# Shaping a minibinder for a bacterial DUF3806 domain-containing protein

Target, a bacterial DUF3806 domain-containing protein (possibly one domain of it): MSYTQENFQEWIFYIGDKMDSFTEDFAHENNLILDYSIQSLDDIEKWIIKKYKDEDELIEDHKILDLLTIYIGETLRKHIGGKWAMDTENEDNAFYMMPVLTSPDFKGVKYKSPMTYATASIDRQQGNYISTILKNNMNDMSIPIKES

Starting minibinder, 87 residues: MEEIIKEKRKRFRKLLERLSDTGSKDGLKELIEAFQALGFEIEISDEAFDEQASNFYWAGRSLPLEDLEKIIKKLEKIVEKEEKKKQ

Here is the predicted structure of the unmutated complex.
């Protein structure tokens, strides 16, 4: 296993601890309910849009971007499945060295990037961009969307 | 000095949003082919346009300025053509 793959496996290993702190302490401090629901994706997206002036400001906030990536990705995993993966070898890959979700069951985009969902939400200013992606994937995969 | 590339990235994102608004799969395919012609690997899927938008946003950040300018010129033509079809 290469050094960079070893670092990626460590990143996966600490997801649980990071999310325990993020969904409890961070969420409480920011008046958010981060329960991995579809609605929480809208709530965190609106928080991102309010917090950051532009995409560059979020990208420079490395620690928060990492936590947002994990939260969005874990929310997707709870609804549509998938596994974390990272391409550490092909520098021409748009997602080189970036955590992505993949599953043989994904119908559209096979490599989903929660980090880019977070950064793109700032440019799109929709407030429901991330949840729309999830709902579209659930519909494509014939997974029922439960009413809240 | 990075202000020029930031403005080009912003222009690219606005054009991509306009292409998305057209709903054109042909336009999306032309854009994918333009990136491939530059040797840049983006997952090919014309069935998930909103999801592909985030991929294109990030791909645009990865391009040097010269290549980004080429993509912008191509995308301007694509968007203009596809918007005429929607009239």

The site spans helices and loops of the target. The helices present acidic Glu55, Asp56 and Asp123, basic Arg124, and uncharged residues including Thr116, Tyr117, Tyr129 and Ile133. The loops contribute stretches around Ala94 and Val109.

All structures and binding outcomes here come from computation, not experiment. Each candidate is built on and compared with the parent sequence, meaning the best design so far. Mutations are always in the binder, and target residues are marked as such.

## 1. Glu17Lys

Q: What does the charge reversal Glu17Lys do in helix 1?

A: It is predicted to improve binding, and the candidate becomes the parent sequence. The starting design has no reliable placement on the target, whereas this one docks with Lys17 just reaching target Asp123 and Arg124. Removing a negative charge near that aspartate may help, though such light contact leaves the reason uncertain.

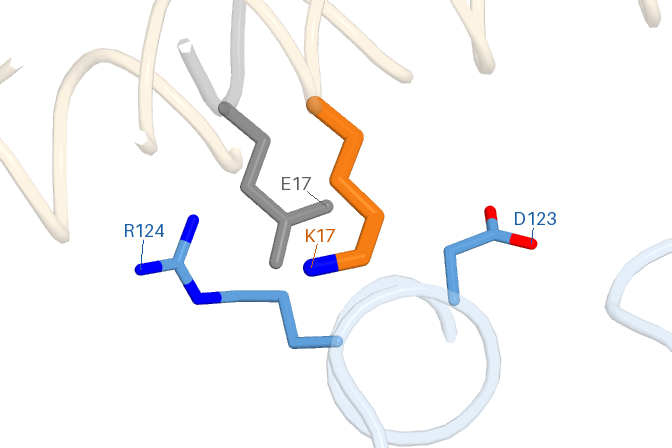
Glu17Lys beside target Asp123 and Arg124, with the old side chain gray, the new one orange and target residues blue. Throughout, dashed lines are the polar contacts of just the one model drawn; the description keeps to bonds found in a majority of the models.

## 2. Glu41Val/Glu43Leu/Arg61Trp

Q: How does Glu41Val/Glu43Leu/Arg61Trp, trading charges for hydrophobic groups, fare?

A: It ranks far lower and is dropped. In the parent's loop, Glu41 hydrogen-bonds to target Asn90, and Glu43 to the backbone of target Lys110 and Tyr111. Arg61, in helix 3, forms a salt bridge with target Asp56. The candidate cannot be placed reliably, plausibly because the new side chains cannot reproduce these polar links.

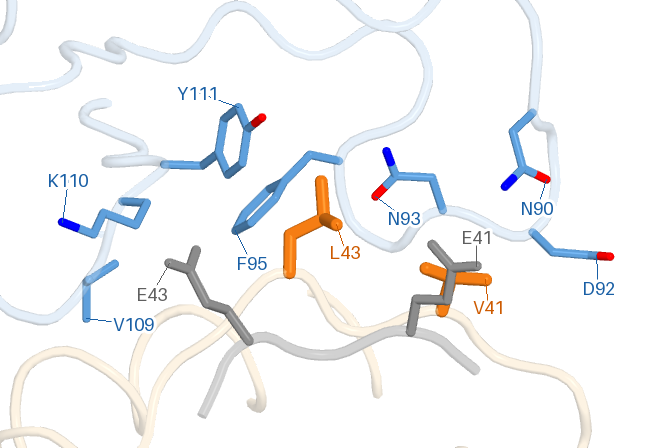
Glu43Leu and Glu41Val with target Asn90, Asp92, Lys110 and Tyr111.

## 3. Ser54Ala/Tyr57Leu/Trp58Asn

Q: What follows from Ser54Ala/Tyr57Leu/Trp58Asn in helix 3?

A: Predicted affinity decreases sharply, so the parent stays. Ser54 hydrogen-bonds to target Thr116, Tyr57 lies against target Ala120 and Asp123, and Trp58 covers target Met98, Met115 and Thr116. Losing a hydroxyl and both aromatic side chains probably strips away too much interface, and no dependable complex emerges.

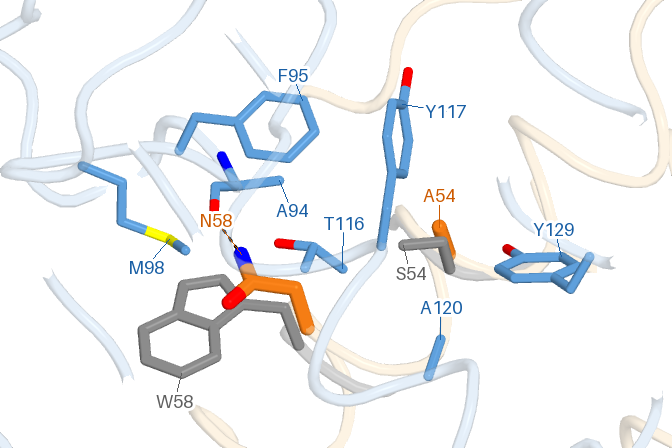
Trp58Asn and Ser54Ala with target Ala94, Met98 and Thr116.

## 4. Ser20Ala/Ala53Val/Asn55Thr

Q: Where does Ser20Ala/Ala53Val/Asn55Thr, in helices 1 and 3, rank?

A: It ranks far higher, and all three mutations carry forward. Ala20 rests against target Arg124, where serine made a hydrogen bond. That arginine switches its salt bridge from binder Asp50 to binder Asp21, and Asp50 gains contact with target Ile133. Val53 remains marginal, and Thr55 meets target Phe95 as asparagine did. The rearrangement may explain the gain, but no single mutation can be credited.

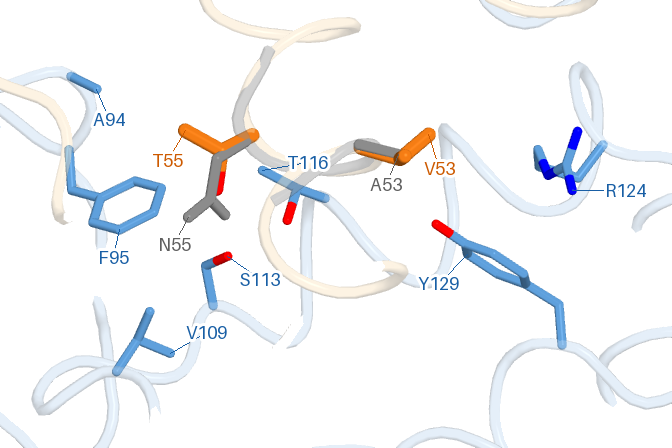
Asn55Thr and Ala53Val with target Phe95, Arg124 and Tyr129.

## 5. Lys17Glu/Asp50Ile/Ser54Met

Q: What happens with Lys17Glu/Asp50Ile/Ser54Met?

A: The candidate is predicted to bind much more weakly and is set aside. In the parent, Asp50 and Ser54 both hydrogen-bond with target Tyr129, and after mutation there is no trustworthy docking. Methionine may crowd the serine's space, although the restored Glu17 or the new Ile50 could also contribute.

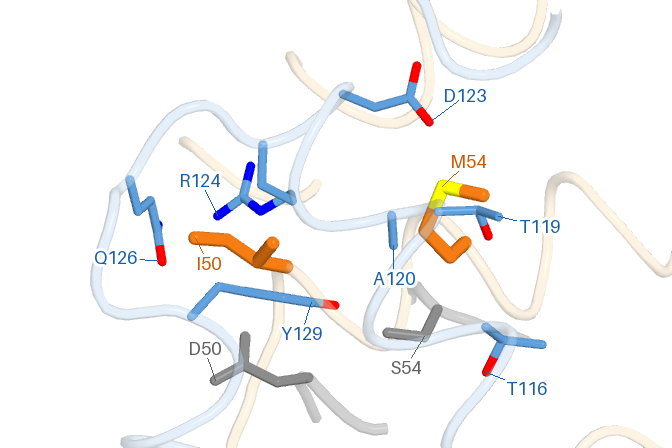
Ser54Met and Asp50Ile, overlaid on the parent's pose, with target Thr116, Arg124 and Tyr129.

## 6. Glu47Thr/Glu51Tyr/Thr55Met

Q: How does Glu47Thr/Glu51Tyr/Thr55Met, in the loop and helix 3, compare?

A: It is computed to be strongly unfavorable and is not kept. Glu51 forms a salt bridge with target Lys112 and hydrogen bonds with target Tyr117 and Asn137, while tyrosine only leans on target Val109 and Lys112. Met55 adds contact with target Ala94, and Thr47 hardly engages. The lost polar network is the likeliest cost.

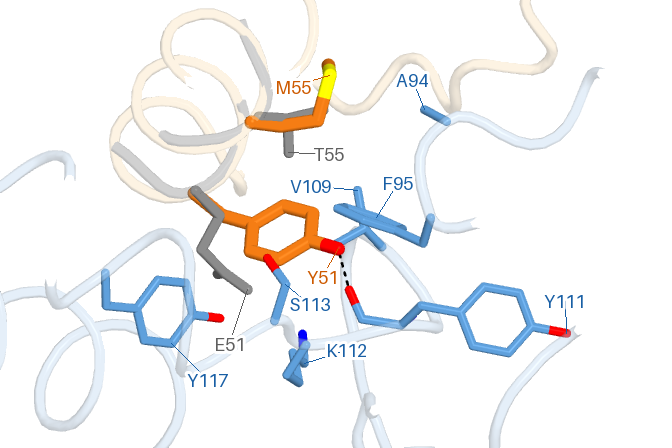
Glu51Tyr and Thr55Met with target Phe95, Val109, Lys112 and Tyr117.

## 7. Glu47Leu

Q: What does the loop mutation Glu47Leu do alone?

A: Predicted affinity decreases, and Glu47 stays. Leucine removes a negative charge near target Asp140 and meets target Gly108, which looks helpful locally. Elsewhere, however, Arg13 and Ala20 lose packing against target Glu55 and Arg124, respectively, and Ser54 trades a hydrogen bond to target Tyr129 for one to target Thr116. These shifts may outweigh the relief.

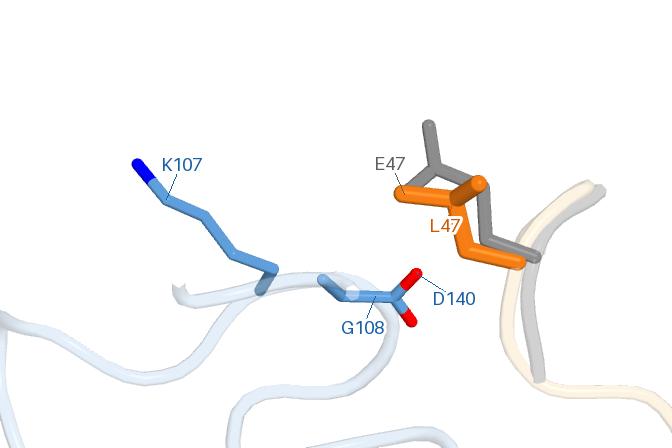
Glu47Leu with target Lys107, Gly108 and Asp140.

## 8. Ser54Lys/Thr55Ser/Tyr57Glu

Q: How does helix 3 respond to Ser54Lys/Thr55Ser/Tyr57Glu?

A: The candidate ranks much lower and is discarded. Ser54 fits against target Thr116 and Tyr117, Thr55 against target Phe95, and Tyr57 across target Ala120, Asp123 and Arg124. With no credible complex to inspect, one can only infer that lysine is too long or that glutamate repels the aspartate.

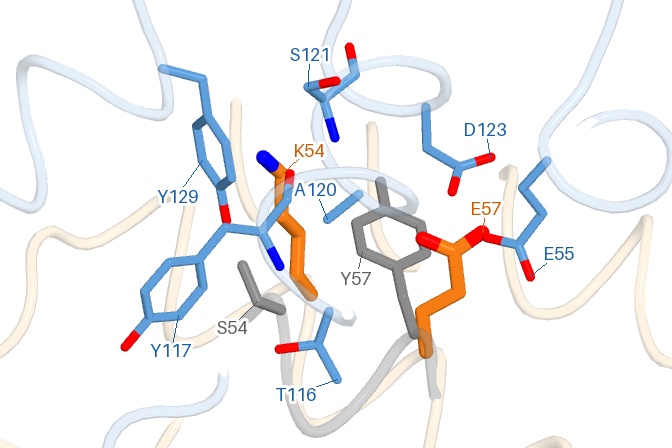
Ser54Lys and Tyr57Glu, overlaid on the parent's pose, with target Thr116, Ala120 and Asp123.

## 9. Ser54Ala/Tyr57Leu/Trp58Asn

Q: What does Ser54Ala/Tyr57Leu/Trp58Asn do in the current parent sequence?

A: As in candidate 3, it is predicted to impair binding severely and is dropped. Here Trp58 also reaches target Ile59, while still hydrogen-bonding to the backbone of target Ala94. Asparagine presumably cannot cover that surface, and with Ser54 and Tyr57 also replaced, the binder finds no settled position.

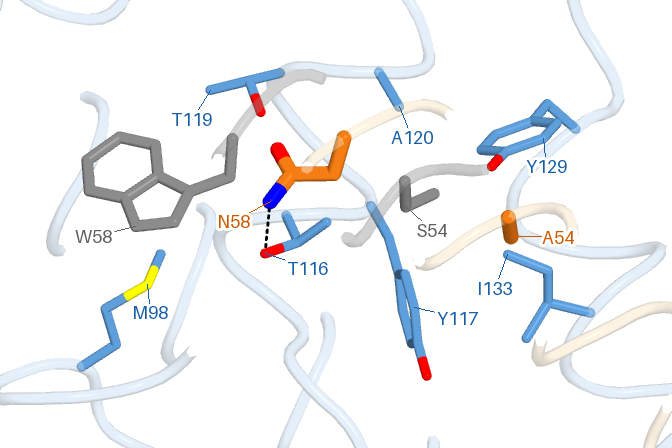
Trp58Asn and Ser54Ala with target Met98, Thr116, Tyr117 and Tyr129.

## 10. Glu51Thr

Q: What is the effect of Glu51Thr in helix 3?

A: Predicted affinity decreases greatly, so Glu51 remains. Threonine still touches target Val109 and Tyr117, but loses the salt bridge to target Lys112 and the hydrogen bonds to target Tyr117 and Asn137. Binder Arg61 also loses its pairing with target Glu55. This isolated change suggests that position 51 needs glutamate's reach and charge.

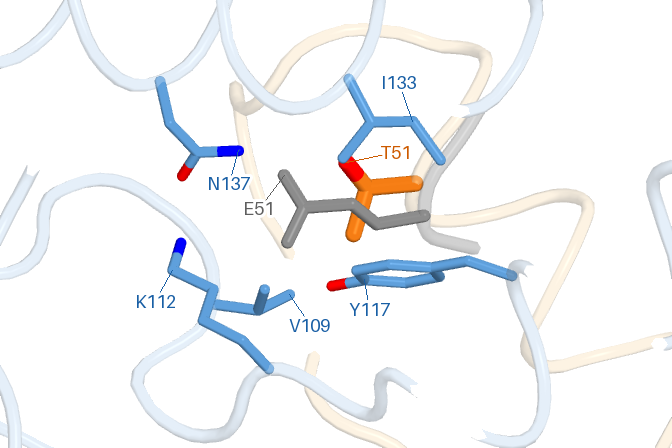
Glu51Thr with target Lys112, Tyr117 and Asn137.

## 11. Phe56Leu/Ala59Leu/Lys86Gln

Q: How does Phe56Leu/Ala59Leu/Lys86Gln, in helices 3 and 4, fare?

A: It is predicted to bind more tightly and becomes the parent sequence. Leu59 reaches target Ala94, which binder Phe40 stops packing against, whereas Ala59 had no lasting contact. Positions 56 and 86 lack steady target contact before and after. The added hydrophobic reach at 59 is a plausible cause, but is not tested alone.

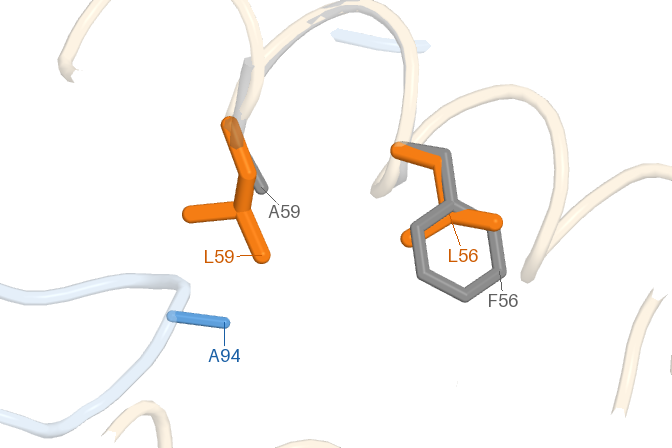
Ala59Leu and Phe56Leu with target Ala94.

## 12. Asp21Gln/Glu47Ala/Asp50Thr

Q: What comes of removing acidic groups with Asp21Gln/Glu47Ala/Asp50Thr?

A: The candidate ranks lower, leaving the parent in place. Gln21 only grazes target Arg124, where aspartate formed a salt bridge. Ala47 stays peripheral, and Thr50 preserves the contacts with target Tyr129 and Ile133. The missing charge pair in helix 1 seems the best explanation, along with a lost bridge between binder Arg13 and target Asp56.

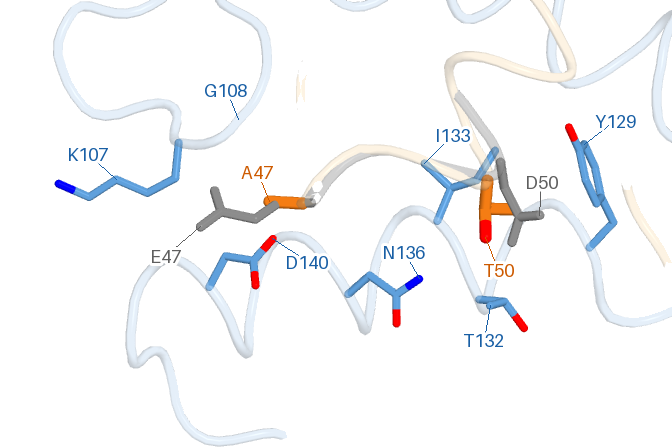
Asp50Thr and Glu47Ala with target Gly108, Tyr129, Ile133 and Asp140.

## 13. Arg13Leu/Phe40Arg/Asp50Lys

Q: Where does Arg13Leu/Phe40Arg/Asp50Lys stand against the parent?

A: It is computed to be unfavorable and is not carried forward. From helix 1, Arg13 forms salt bridges with target Glu55, Asp56 and Asp123, and leucine makes none. Loop position 40 still only skims target Asp92, while Lys50 keeps the earlier contacts and adds target Thr132. Taking a positive charge from the acidic patch probably matters most.

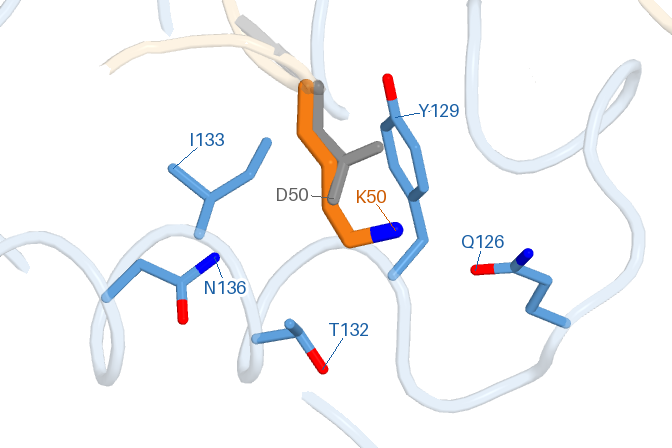
Asp50Lys with target Tyr129, Thr132 and Ile133.

## 14. Glu41Ser/Glu51Leu/Ser54Tyr

Q: What does Glu41Ser/Glu51Leu/Ser54Tyr do across the loop and helix 3?

A: Much weaker binding is predicted, and the parent is retained. The candidate has no well-defined bound arrangement. Leucine cannot replace the salt bridge from Glu51 to target Lys112, Ser41 may fall short of target Asn90, and tyrosine may not fit where Ser54 meets target Thr116 and Tyr117.

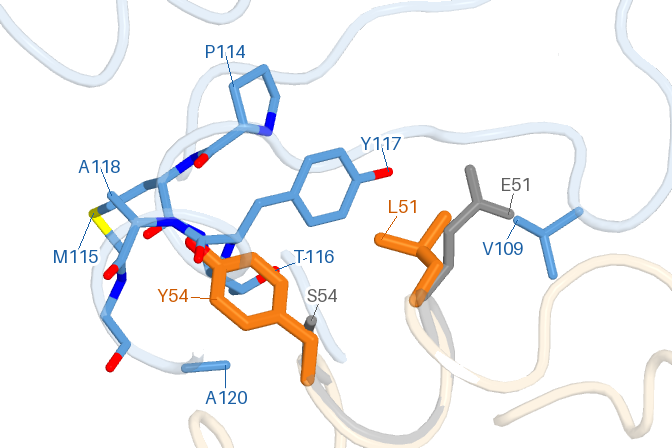
Ser54Tyr and Glu51Leu, overlaid on the parent's pose, with target Val109, Thr116 and Tyr117.

## 15. Gln52Phe/Tyr57Arg/Leu59Ile

Q: How does Gln52Phe/Tyr57Arg/Leu59Ile, all in helix 3, rank?

A: It ranks far lower and is set aside. Phe52 settles against target Val109, Ile59 still meets target Ala94, and Arg57 forms salt bridges with target Glu55 and Asp123. But tyrosine's contact with target Arg124 disappears, as do the links from Arg13 to target Asp123 and from Glu41 to target Asn90. The new arginine may compete with Arg13 while sacrificing aromatic packing.

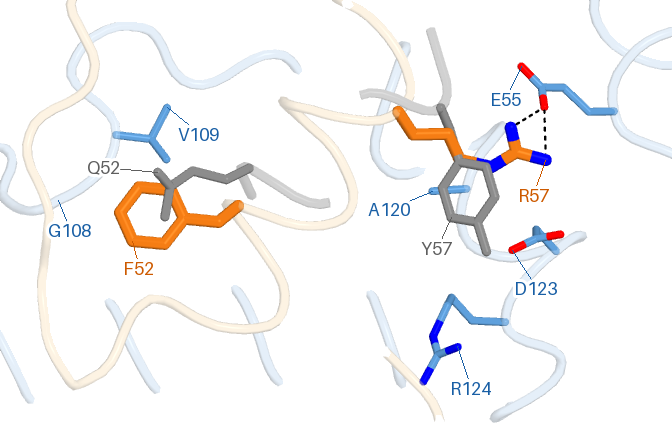
Tyr57Arg and Gln52Phe with target Glu55, Val109, Asp123 and Arg124.

## 16. Glu41His/Ser54Met/Arg61Val

Q: What results from Glu41His/Ser54Met/Arg61Val?

A: Predicted affinity decreases steeply, and none is kept. Valine cannot reproduce the salt bridges from Arg61 to target Glu55 and Asp56. Histidine may disturb the loop's backbone pairing with target Asp92 and Ala94, and methionine adds bulk at 54. The docking is too uncertain to separate these possibilities.

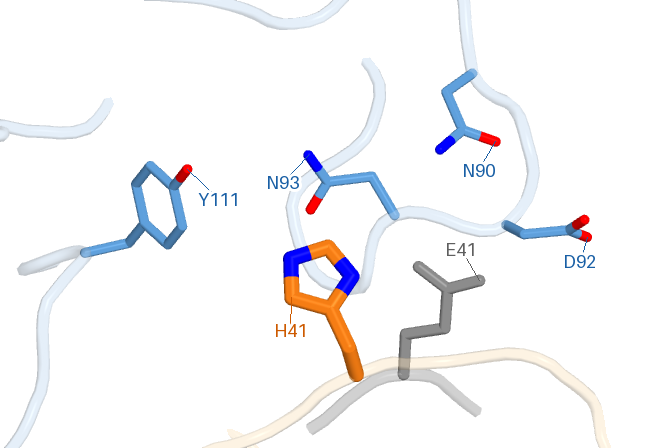
Glu41His with target Asn90, Asp92, Asn93 and Tyr111.

## 17. Ser45Leu/Asp50Gln/Ser54Tyr

Q: How do the larger side chains of Ser45Leu/Asp50Gln/Ser54Tyr fare?

A: They are computed to be highly unfavorable and are dropped. In the parent, loop residue Ser45 sits against target Gly108, while Asp50 and Ser54 engage target Tyr129. The candidate yields no convincing placement, perhaps because one or both serines occupy tight spaces.

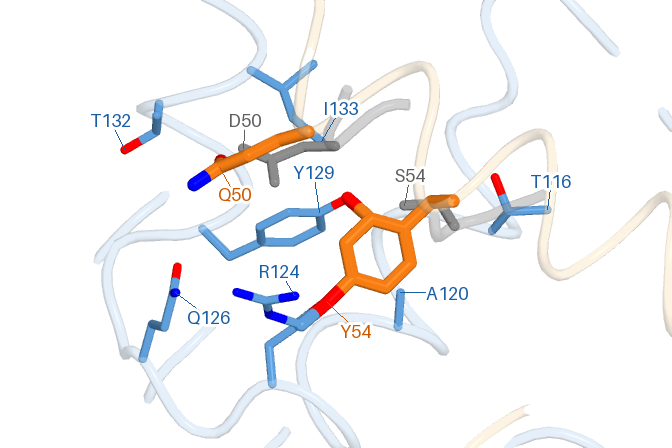
Ser54Tyr and Asp50Gln with target Thr116, Tyr129 and Ile133.

## 18. Ala20Glu

Q: What does Ala20Glu do in helix 1?

A: It is predicted to impair binding, so Ala20 stays. Alanine only brushes target Arg124, whereas glutamate forms a salt bridge with it. However, Asp21 loses its own bridge to that arginine, and Arg13 loses its bridge to target Asp56. The new pair appears to displace an existing one rather than add to it.

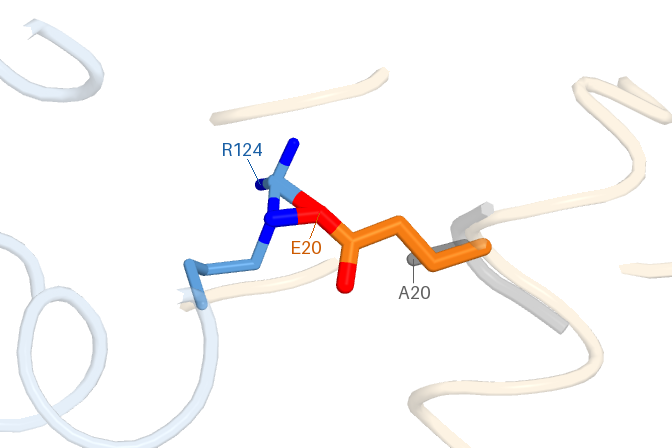
Ala20Glu with target Arg124.

## What the target wants from a binder

The best design is candidate 11, which ranks far higher than the start and has a confidently predicted interface. It carries Glu17Lys/Ser20Ala/Ala53Val/Asn55Thr/Phe56Leu/Ala59Leu/Lys86Gln.

Final sequence: MEEIIKEKRKRFRKLLKRLADTGSKDGLKELIEAFQALGFEIEISDEAFDEQVSTLYWLGRSLPLEDLEKIIKKLEKIVEKEEKKQQ

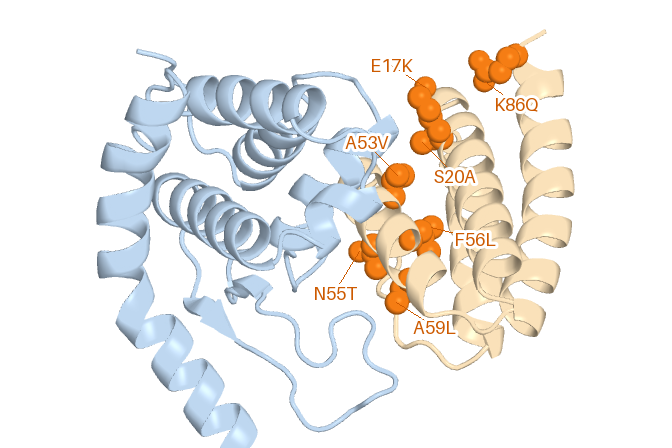
The final complex, with the target pale blue, the binder pale orange and side chains that differ from the start as orange spheres.

The predictions favor an interface centered on helix 3. Position 51 calls for glutamate, able to reach target Lys112, Tyr117 and Asn137. A small serine at 54, aromatic Tyr57 and Trp58, and positive Arg61 also appear important, although each is only changed alongside other residues. Thr55 and Leu59, both from favorable combinations, rest on target Phe95 and Ala94.

In helix 1, the models prefer Arg13 facing the target's acidic patch, lysine over glutamate at 17, and a small alanine at 20 that seems to leave target Arg124 to binder Asp21. In the loop, they favor keeping Glu41 and Glu43, which hydrogen-bond to the target's loops.

The predictions argue against bulk at 54, against exchanging paired charges for hydrophobic groups, and against new charges that compete for a partner already engaged. A contact gained at one position has to be weighed against those lost elsewhere.